Student: What surface does this nanobody cover on its target, an HTH hxlR-type domain-containing protein?

The target sequence is: MFVSECYAENVIVLLSKKWSLTVLAHLHEKKVLRFNELIRNIGIISPKSLSQRLKELISMGIVAKQQYNEIPPRVEYSLTESGKDLTTIFKDLEAWGKKWGKKSRT

The starting nanobody is: EVQLLESGGGLVQPGGSLRLSCAASGFDIEYFIMSWVRQAPGKGPEWVSGIIGYDGSIMYADSVKGRFTISRDNSKNTLYLQMNSLRAEDTAVYYCARYEEYGDEDSRFYRGQGTLVTVSS

Predicted complex (target, then binder):
Amino acid sequence: MFVSECYAENVIVLLSKKWSLTVLAHLHEKKVLRFNELIRNIGIISPKSLSQRLKELISMGIVAKQQYNEIPPRVEYSLTESGKDLTTIFKDLEAWGKKWGKKSRT
Amino acid sequence: EVQLLESGGGLVQPGGSLRLSCAASGFDIEYFIMSWVRQAPGKGPEWVSGIIGYDGSIMYADSVKGRFTISRDNSKNTLYLQMNSLRAEDTAVYYCARYEEYGDEDSRFYRGQGTLVTVSS
Repeated sequence: MFVSECYAENVIVLLSKKWSLTVLAHLHEKKVLRFNELIRNIGIISPKSLSQRLKELISMGIVAKQQYNEIPPRVEYSLTESGKDLTTIFKDLEAWGKKWGKKSRT
Repeated sequence: EVQLLESGGGLVQPGGSLRLSCAASGFDIEYFIMSWVRQAPGKGPEWVSGIIGYDGSIMYADSVKGRFTISRDNSKNTLYLQMNSLRAEDTAVYYCARYEEYGDEDSRFYRGQGTLVTVSS
């Protein structure tokens, strides 16, 4: 019975973790970032938290890691095609925020 | 504040082994790209090996693959280089280096004073 399963469940769980959306937003805006650039741009994320979120986003196929064996070695993070598609959902979230997000809805 | 202190160099015969250590202070090596770089007399610096601290990936120059092993102990904030099957051409001052990843032209690296390895028959 397939109607009882949510195909987005795993990505929803990941995106609900602290920093997941923030990391995606920075990669969406800047296209390519290094680990310590992400630390610097976010400002308040610990390296342990960033490392864990990046591992999870890579495991889900949302973020790509590119390692360049140059001197010194360079590592870059970017959105995959899957990750770019996912971030298009942010347009709908922005539209919702313009309409509703400046008001308390108690 | 940032310091890197290399040790473990010395005189060794060809085919011998040495283990280099790099004690770091002022930062956590776990979250930086760390490297071993060597400079032979009268030559420019040569990258030997690196570890990407925040994901654990390890890299080696082709000239040392299969002979050298980079490792670390994050609890002691110490980087290691195990050097086996040493050759005369491995003679150099060996430096531990931390690479800055800020993505601008002012990016810098820190290195220590180095430790001398001499391979001589």

Tutor: It covers helices and strands rich in polar and positively charged side chains, plus a hydrophobic loop with adjacent prolines. All structures and effects here come from computed predictions of the interface, not measurements. Numbering is sequential along each chain rather than by antibody convention. Each trial modifies the incumbent, the best design so far.

Student: What comes of serine 35 to glutamine, serine 57 to glutamate, tyrosine 99 to lysine and glutamate 101 to aspartate, across all three CDRs?

Tutor: Predicted binding is weaker, so the start remains the incumbent. There, binder Tyr99 and Glu101 both contact target Arg34. Lysine might repel that arginine, but the variant cannot be placed reliably, and no replacement can be blamed individually.

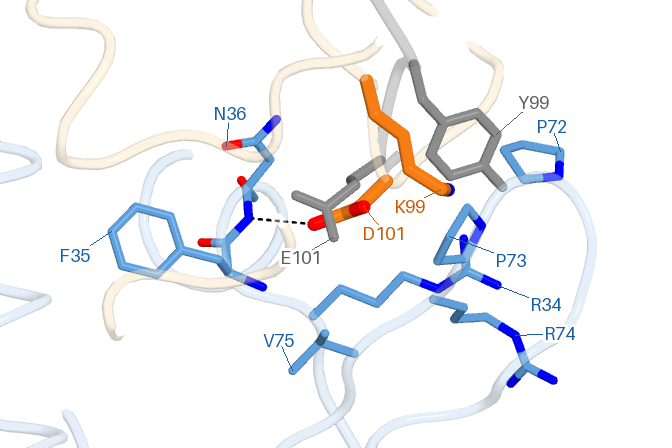
Glutamate 101 to aspartate and tyrosine 99 to lysine, with old side chains gray, new ones orange, and target residues including Arg34, Asn36 and Pro72 blue. The close-ups each come from a single predicted structure, whose polar contacts are dashed; the text goes by what most predictions agree on, which may be fewer bonds.

Student: And glutamate 100 to aspartate, in CDR3?

Tutor: Predicted affinity rises, making this the incumbent. Binder Glu100 has no consistent contact, and Asp100 only grazes target Asn36. The shorter side chain may help by settling its neighbours: Glu101 gains a salt bridge to target Arg34 and now bonds to Asn36 through its backbone, while Tyr102 rests against Asn36. Binder Tyr99 loses its hydrogen bond to Arg34.

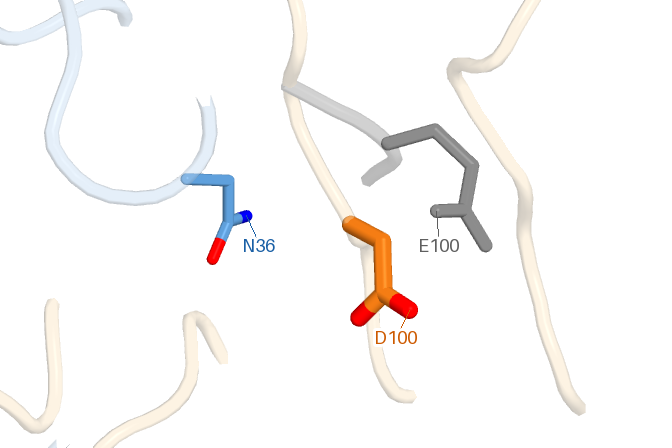
Glutamate 100 to aspartate, beside target Asn36.

Student: What about isoleucine 52 to threonine, glutamate 101 to aspartate, tyrosine 102 to threonine and glycine 103 to tyrosine?

Tutor: The predicted effect is strongly negative, with no dependable pose. In the incumbent, Ile52 in CDR2 lies against target Gln67, Pro73 and Val75, and Tyr102 in CDR3 against target Asn36 and Arg40. Small threonines may cover both patches poorly.

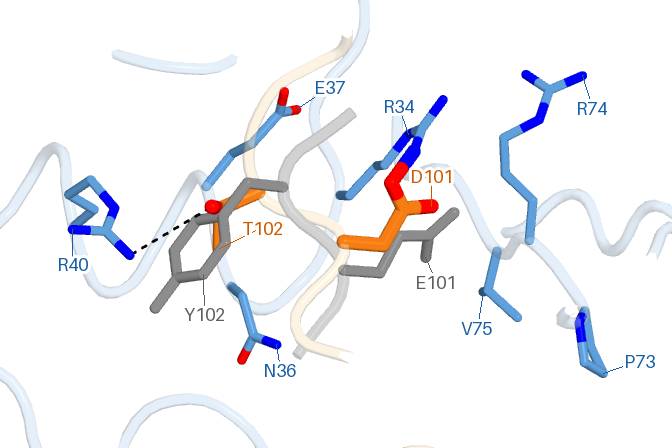
Glutamate 101 to aspartate and tyrosine 102 to threonine, near target Arg34, Asn36 and Arg40.

Student: How do isoleucine 33 to leucine, isoleucine 52 to serine, tyrosine 54 to isoleucine and aspartate 55 to isoleucine fare?

Tutor: Predicted affinity falls sharply, and the binder's position is uncertain. The incumbent's CDR2 sets Tyr54 against target Phe35 and pairs Asp55 with target Lys65. Altering these along with Ile52 may disrupt too much of that loop's fit.

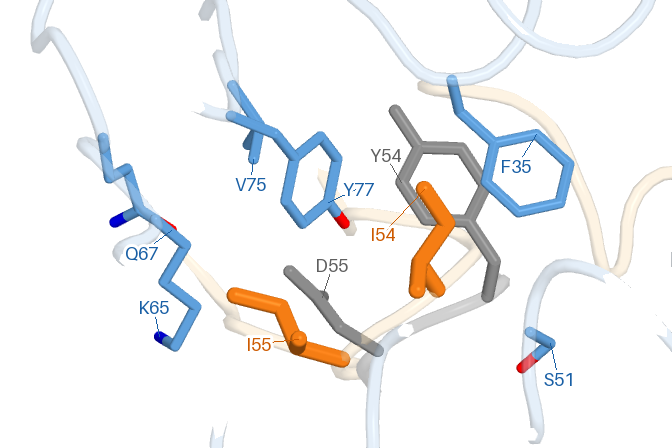
Tyrosine 54 to isoleucine and aspartate 55 to isoleucine, near target Phe35, Ser51 and Lys65.

Student: What of tyrosine 31 to glutamate in CDR1, with tyrosine 99 to isoleucine, aspartate 100 to asparagine and tyrosine 102 to isoleucine?

Tutor: The modelled interface deteriorates, and the pose shifts. Binder Tyr31 spans target Pro47, Lys48 and Ser51; glutamate keeps only Pro47, adding a backbone hydrogen bond to target Asn36. Binder Ile99 adds target Pro73 and Asn100 brushes target Arg34, but Ile102 loses Asn36, and Asp104 loses its salt bridge to target Arg40. Removing broad aromatic rings plausibly outweighs the gains.

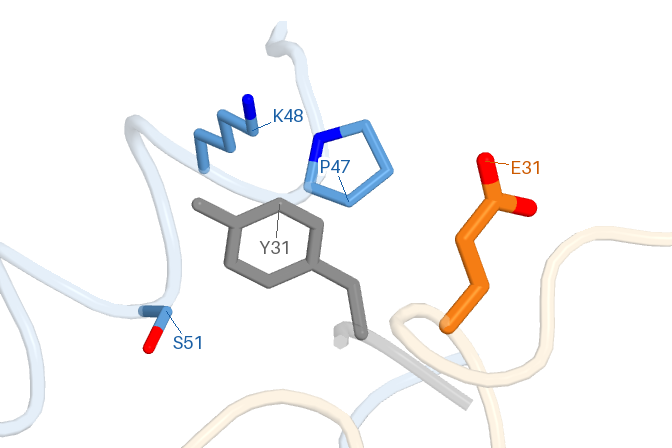
Tyrosine 31 to glutamate, beside target Pro47, Lys48 and Ser51.

Student: And tyrosine 99 to leucine alone?

Tutor: That replacement is predicted to be deleterious. Both side chains meet target Pro72, and the binder's framework Trp47 even gains target Pro73, so the contacts leave the loss unexplained. Perhaps an aromatic face suits the proline ring better.

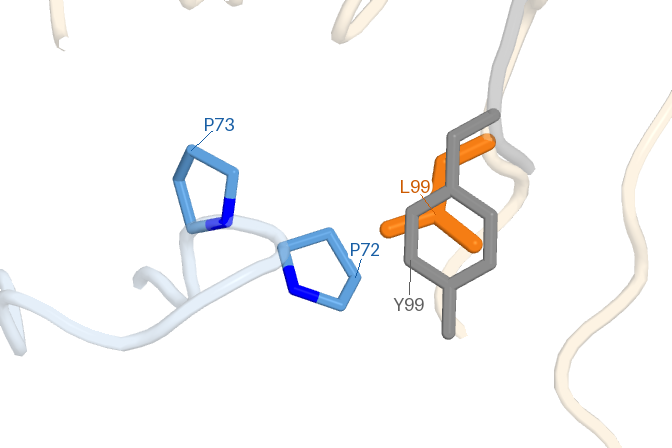
Tyrosine 99 to leucine, beside target Pro72 and Pro73.

Student: What follows from aspartate 55 to proline, serine 57 to threonine, tyrosine 102 to phenylalanine and aspartate 106 to serine?

Tutor: Predicted binding is much weaker, with no trustworthy placement. The binder gives up the charges that pair Asp55 with target Lys65 and Asp106 with target Arg40. Proline might also distort CDR2, where Ser57 hydrogen-bonds to target Gln67, but this trial cannot separate the causes.

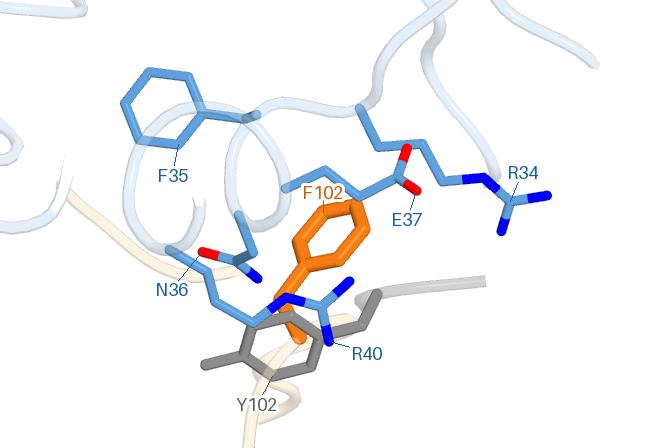
Tyrosine 102 to phenylalanine, overlaid on the incumbent's pose near target Asn36 and Arg40.

Student: What does isoleucine 52 to valine do?

Tutor: Its predicted effect is negative. Binder Ile52 reaches target Gln67, Pro73 and Val75, whereas valine, one carbon smaller, reaches only Val75. Binder Ile33 and Met59 pick up the abandoned residues, apparently without making up for isoleucine's fit.

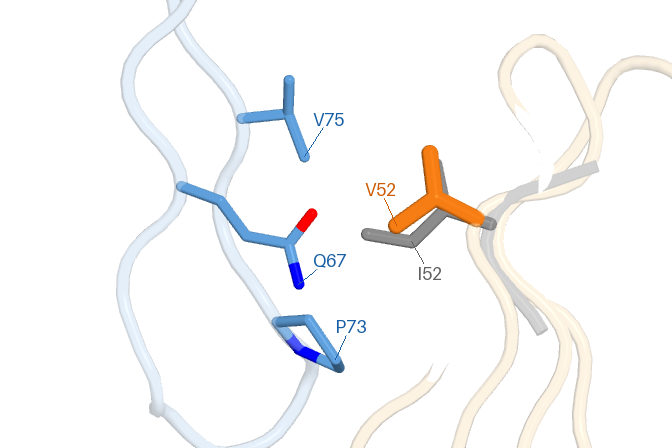
Isoleucine 52 to valine, beside target Gln67, Pro73 and Val75.

Student: And aspartate 106 to glutamine, in CDR3?

Tutor: Predicted affinity falls steeply. Binder Asp106 forms a salt bridge with target Arg40, which neutral glutamine cannot do. That pairing seems important in this incumbent, although the variant's pose is too uncertain to show what glutamine does instead.

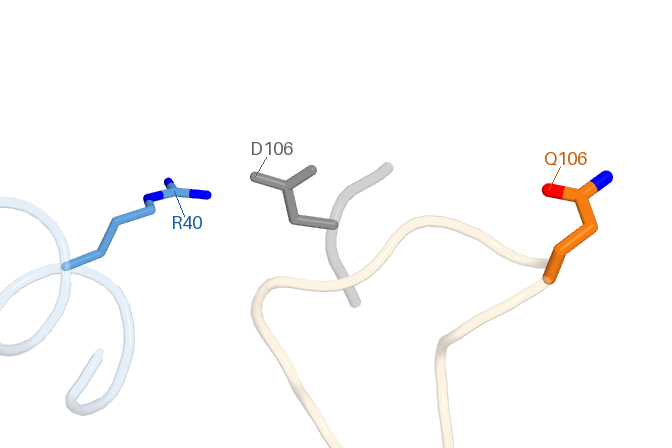
Aspartate 106 to glutamine, overlaid on the incumbent's pose beside target Arg40.

Student: How about tyrosine 54 to phenylalanine, serine 57 to glycine, tyrosine 102 to aspartate and aspartate 106 to serine?

Tutor: The set is predicted to be highly deleterious, and no reliable pose emerges. It removes the binder's Ser57 hydroxyl near target Gln67, plus both a ring and a charge that engage target Arg40. Those losses may add up.

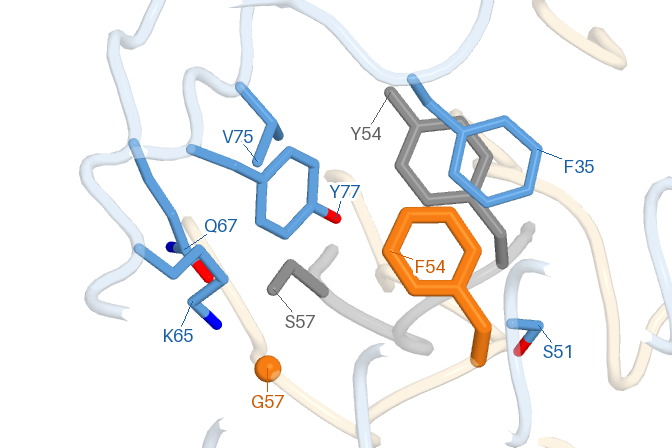
Tyrosine 54 to phenylalanine and serine 57 to glycine, near target Phe35, Ser51 and Gln67.

Student: What about phenylalanine 32 to tyrosine, in CDR1?

Tutor: It is predicted to be neutral, so the incumbent stays. Binder Phe32 has no lasting target contact, and tyrosine merely skims target Pro47. The added hydroxyl appears to find little to do.

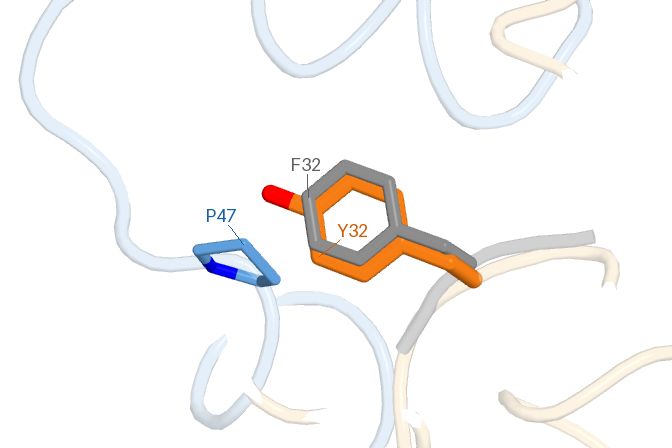
Phenylalanine 32 to tyrosine, beside target Pro47.

Student: And glycine 103 to glutamine, in CDR3?

Tutor: Here predicted binding is weaker. Binder Gly103 hardly reaches target Arg34, while glutamine hydrogen-bonds to target Glu37 and the backbone of target Val32. However, binder Tyr31 loses target Ser51, and Ile52 loses target Pro73. Accommodating the new side chain may cost more in packing than its bonds repay.

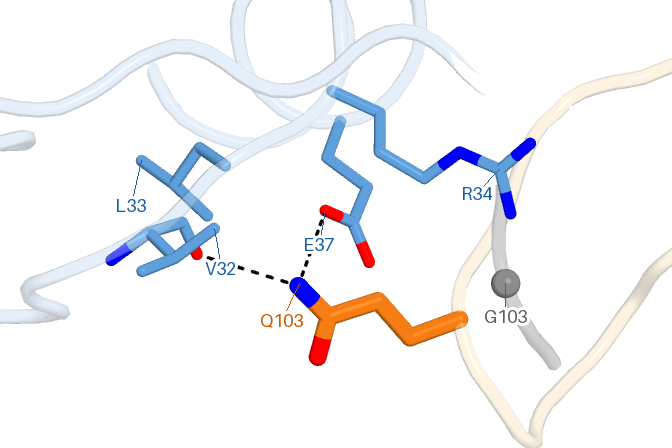
Glycine 103 to glutamine, near target Val32, Arg34 and Glu37.

Student: Next door, how does aspartate 104 to phenylalanine fare?

Tutor: The modelled interface deteriorates. Binder Asp104 forms a salt bridge with target Arg40, whereas phenylalanine finds no stable partner. Binder Glu101 also loses its backbone bond to target Asn36. Charge seems more useful here than bulk.

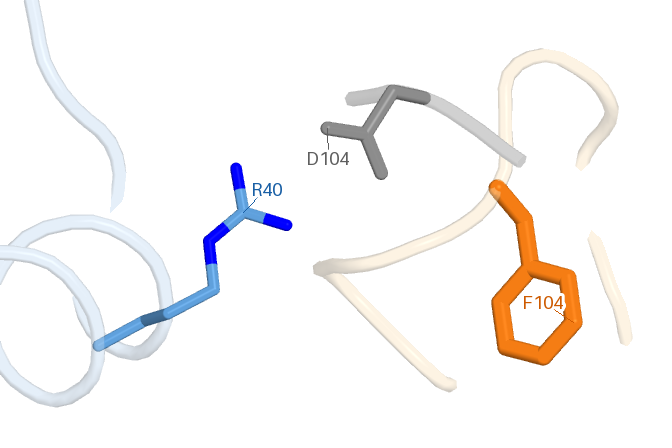
Aspartate 104 to phenylalanine, beside target Arg40.

Student: What happens with methionine 59 to tryptophan, glutamate 101 to aspartate, aspartate 106 to glutamine and phenylalanine 109 to threonine?

Tutor: The predicted effect is positive, and all four enter the incumbent. In CDR2, Met59 touches target Asn69 and Pro73, while tryptophan spreads across target Ile71, Pro72 and Pro73, a hydrophobic loop plausibly suited to its large ring. Binder Trp47 also gains Pro72.

In CDR3, Asp101 keeps the salt bridge to target Arg34 but loses target Arg74 and Asn36. Binder Gln106 lies against target Arg40, with a hydrogen bond replacing the salt bridge, and position 109 makes no steady contact either way. Since Gln106 alone is strongly unfavourable, context evidently matters, and no single replacement earns the credit.

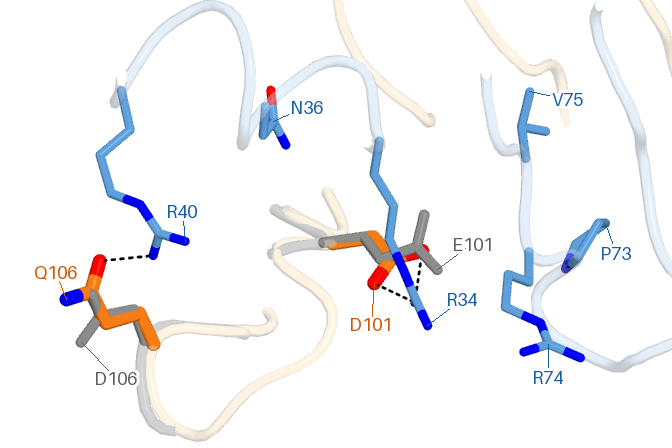
Glutamate 101 to aspartate and aspartate 106 to glutamine, near target Arg34, Asn36 and Arg40.

Student: And tyrosine 31 to threonine, isoleucine 52 to tyrosine, tyrosine 54 to threonine and glycine 103 to leucine?

Tutor: Predicted binding is far weaker, with no convincing pose, so none is kept. Threonines probably cannot match binder Tyr31 against target Pro47 and Lys48, or Tyr54 against target Phe35. Tyrosine at 52 might also crowd target Val75.

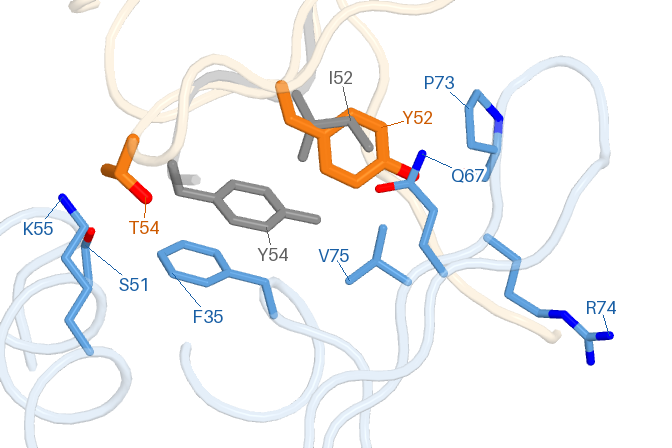
Tyrosine 54 to threonine and isoleucine 52 to tyrosine, overlaid on the incumbent's pose near target Phe35, Ser51 and Val75.

Student: What does aspartate 55 to isoleucine do by itself?

Tutor: The modelled interface improves, and the replacement is kept. Binder Asp55 forms a salt bridge with target Lys65; isoleucine instead nestles against Lys65 and target Val75. Lysine has a long hydrocarbon stem, so nonpolar packing may be worth more than the charge pair. The earlier loss involving Ile55 may therefore reflect its companion replacements or the different incumbent.

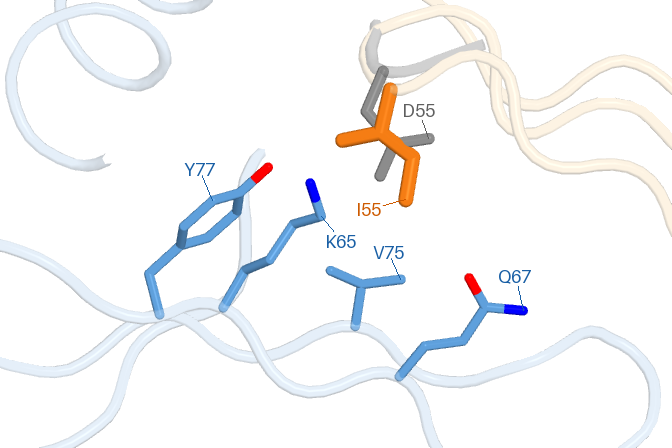
Aspartate 55 to isoleucine, near target Lys65 and Val75.

Student: Which design is best overall?

Tutor: This incumbent, whose predicted binding is much stronger than the start's. It carries Ile55, Trp59, Asp100, Asp101, Gln106 and Thr109.

Its sequence is: EVQLLESGGGLVQPGGSLRLSCAASGFDIEYFIMSWVRQAPGKGPEWVSGIIGYIGSIWYADSVKGRFTISRDNSKNTLYLQMNSLRAEDTAVYYCARYDDYGDEQSRTYRGQGTLVTVSS

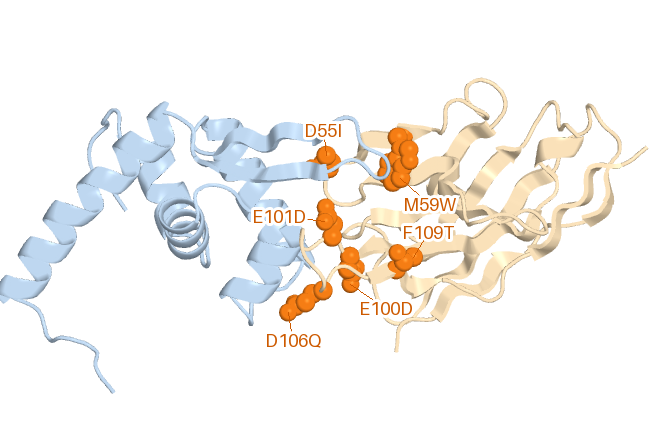
The whole final complex, with the target pale blue, the binder pale orange and side chains that differ from the start as orange spheres.

Student: So what does this target want from a binder?

Tutor: The predictions favor hydrophobic coverage of the target's strands and proline loop: isoleucines at binder positions 52 and 55 around target Val75, and binder Trp47, Trp59 and Tyr99 over target Ile71 to Pro73. The best design also keeps Tyr31 against target Pro47 and Tyr54 against target Phe35, though those tyrosines, like position 59, are varied only in groups.

In CDR3, they favor aspartate over glutamate at 100, an acid at 101 for target Arg34, and Tyr102 and Asp104 around target Arg40. Glutamine at 106 is favored only with its accompanying replacements. They argue against shrinking binder Ile52, putting leucine at 99, enlarging Gly103 or trading Asp104's charge for a hydrophobic ring.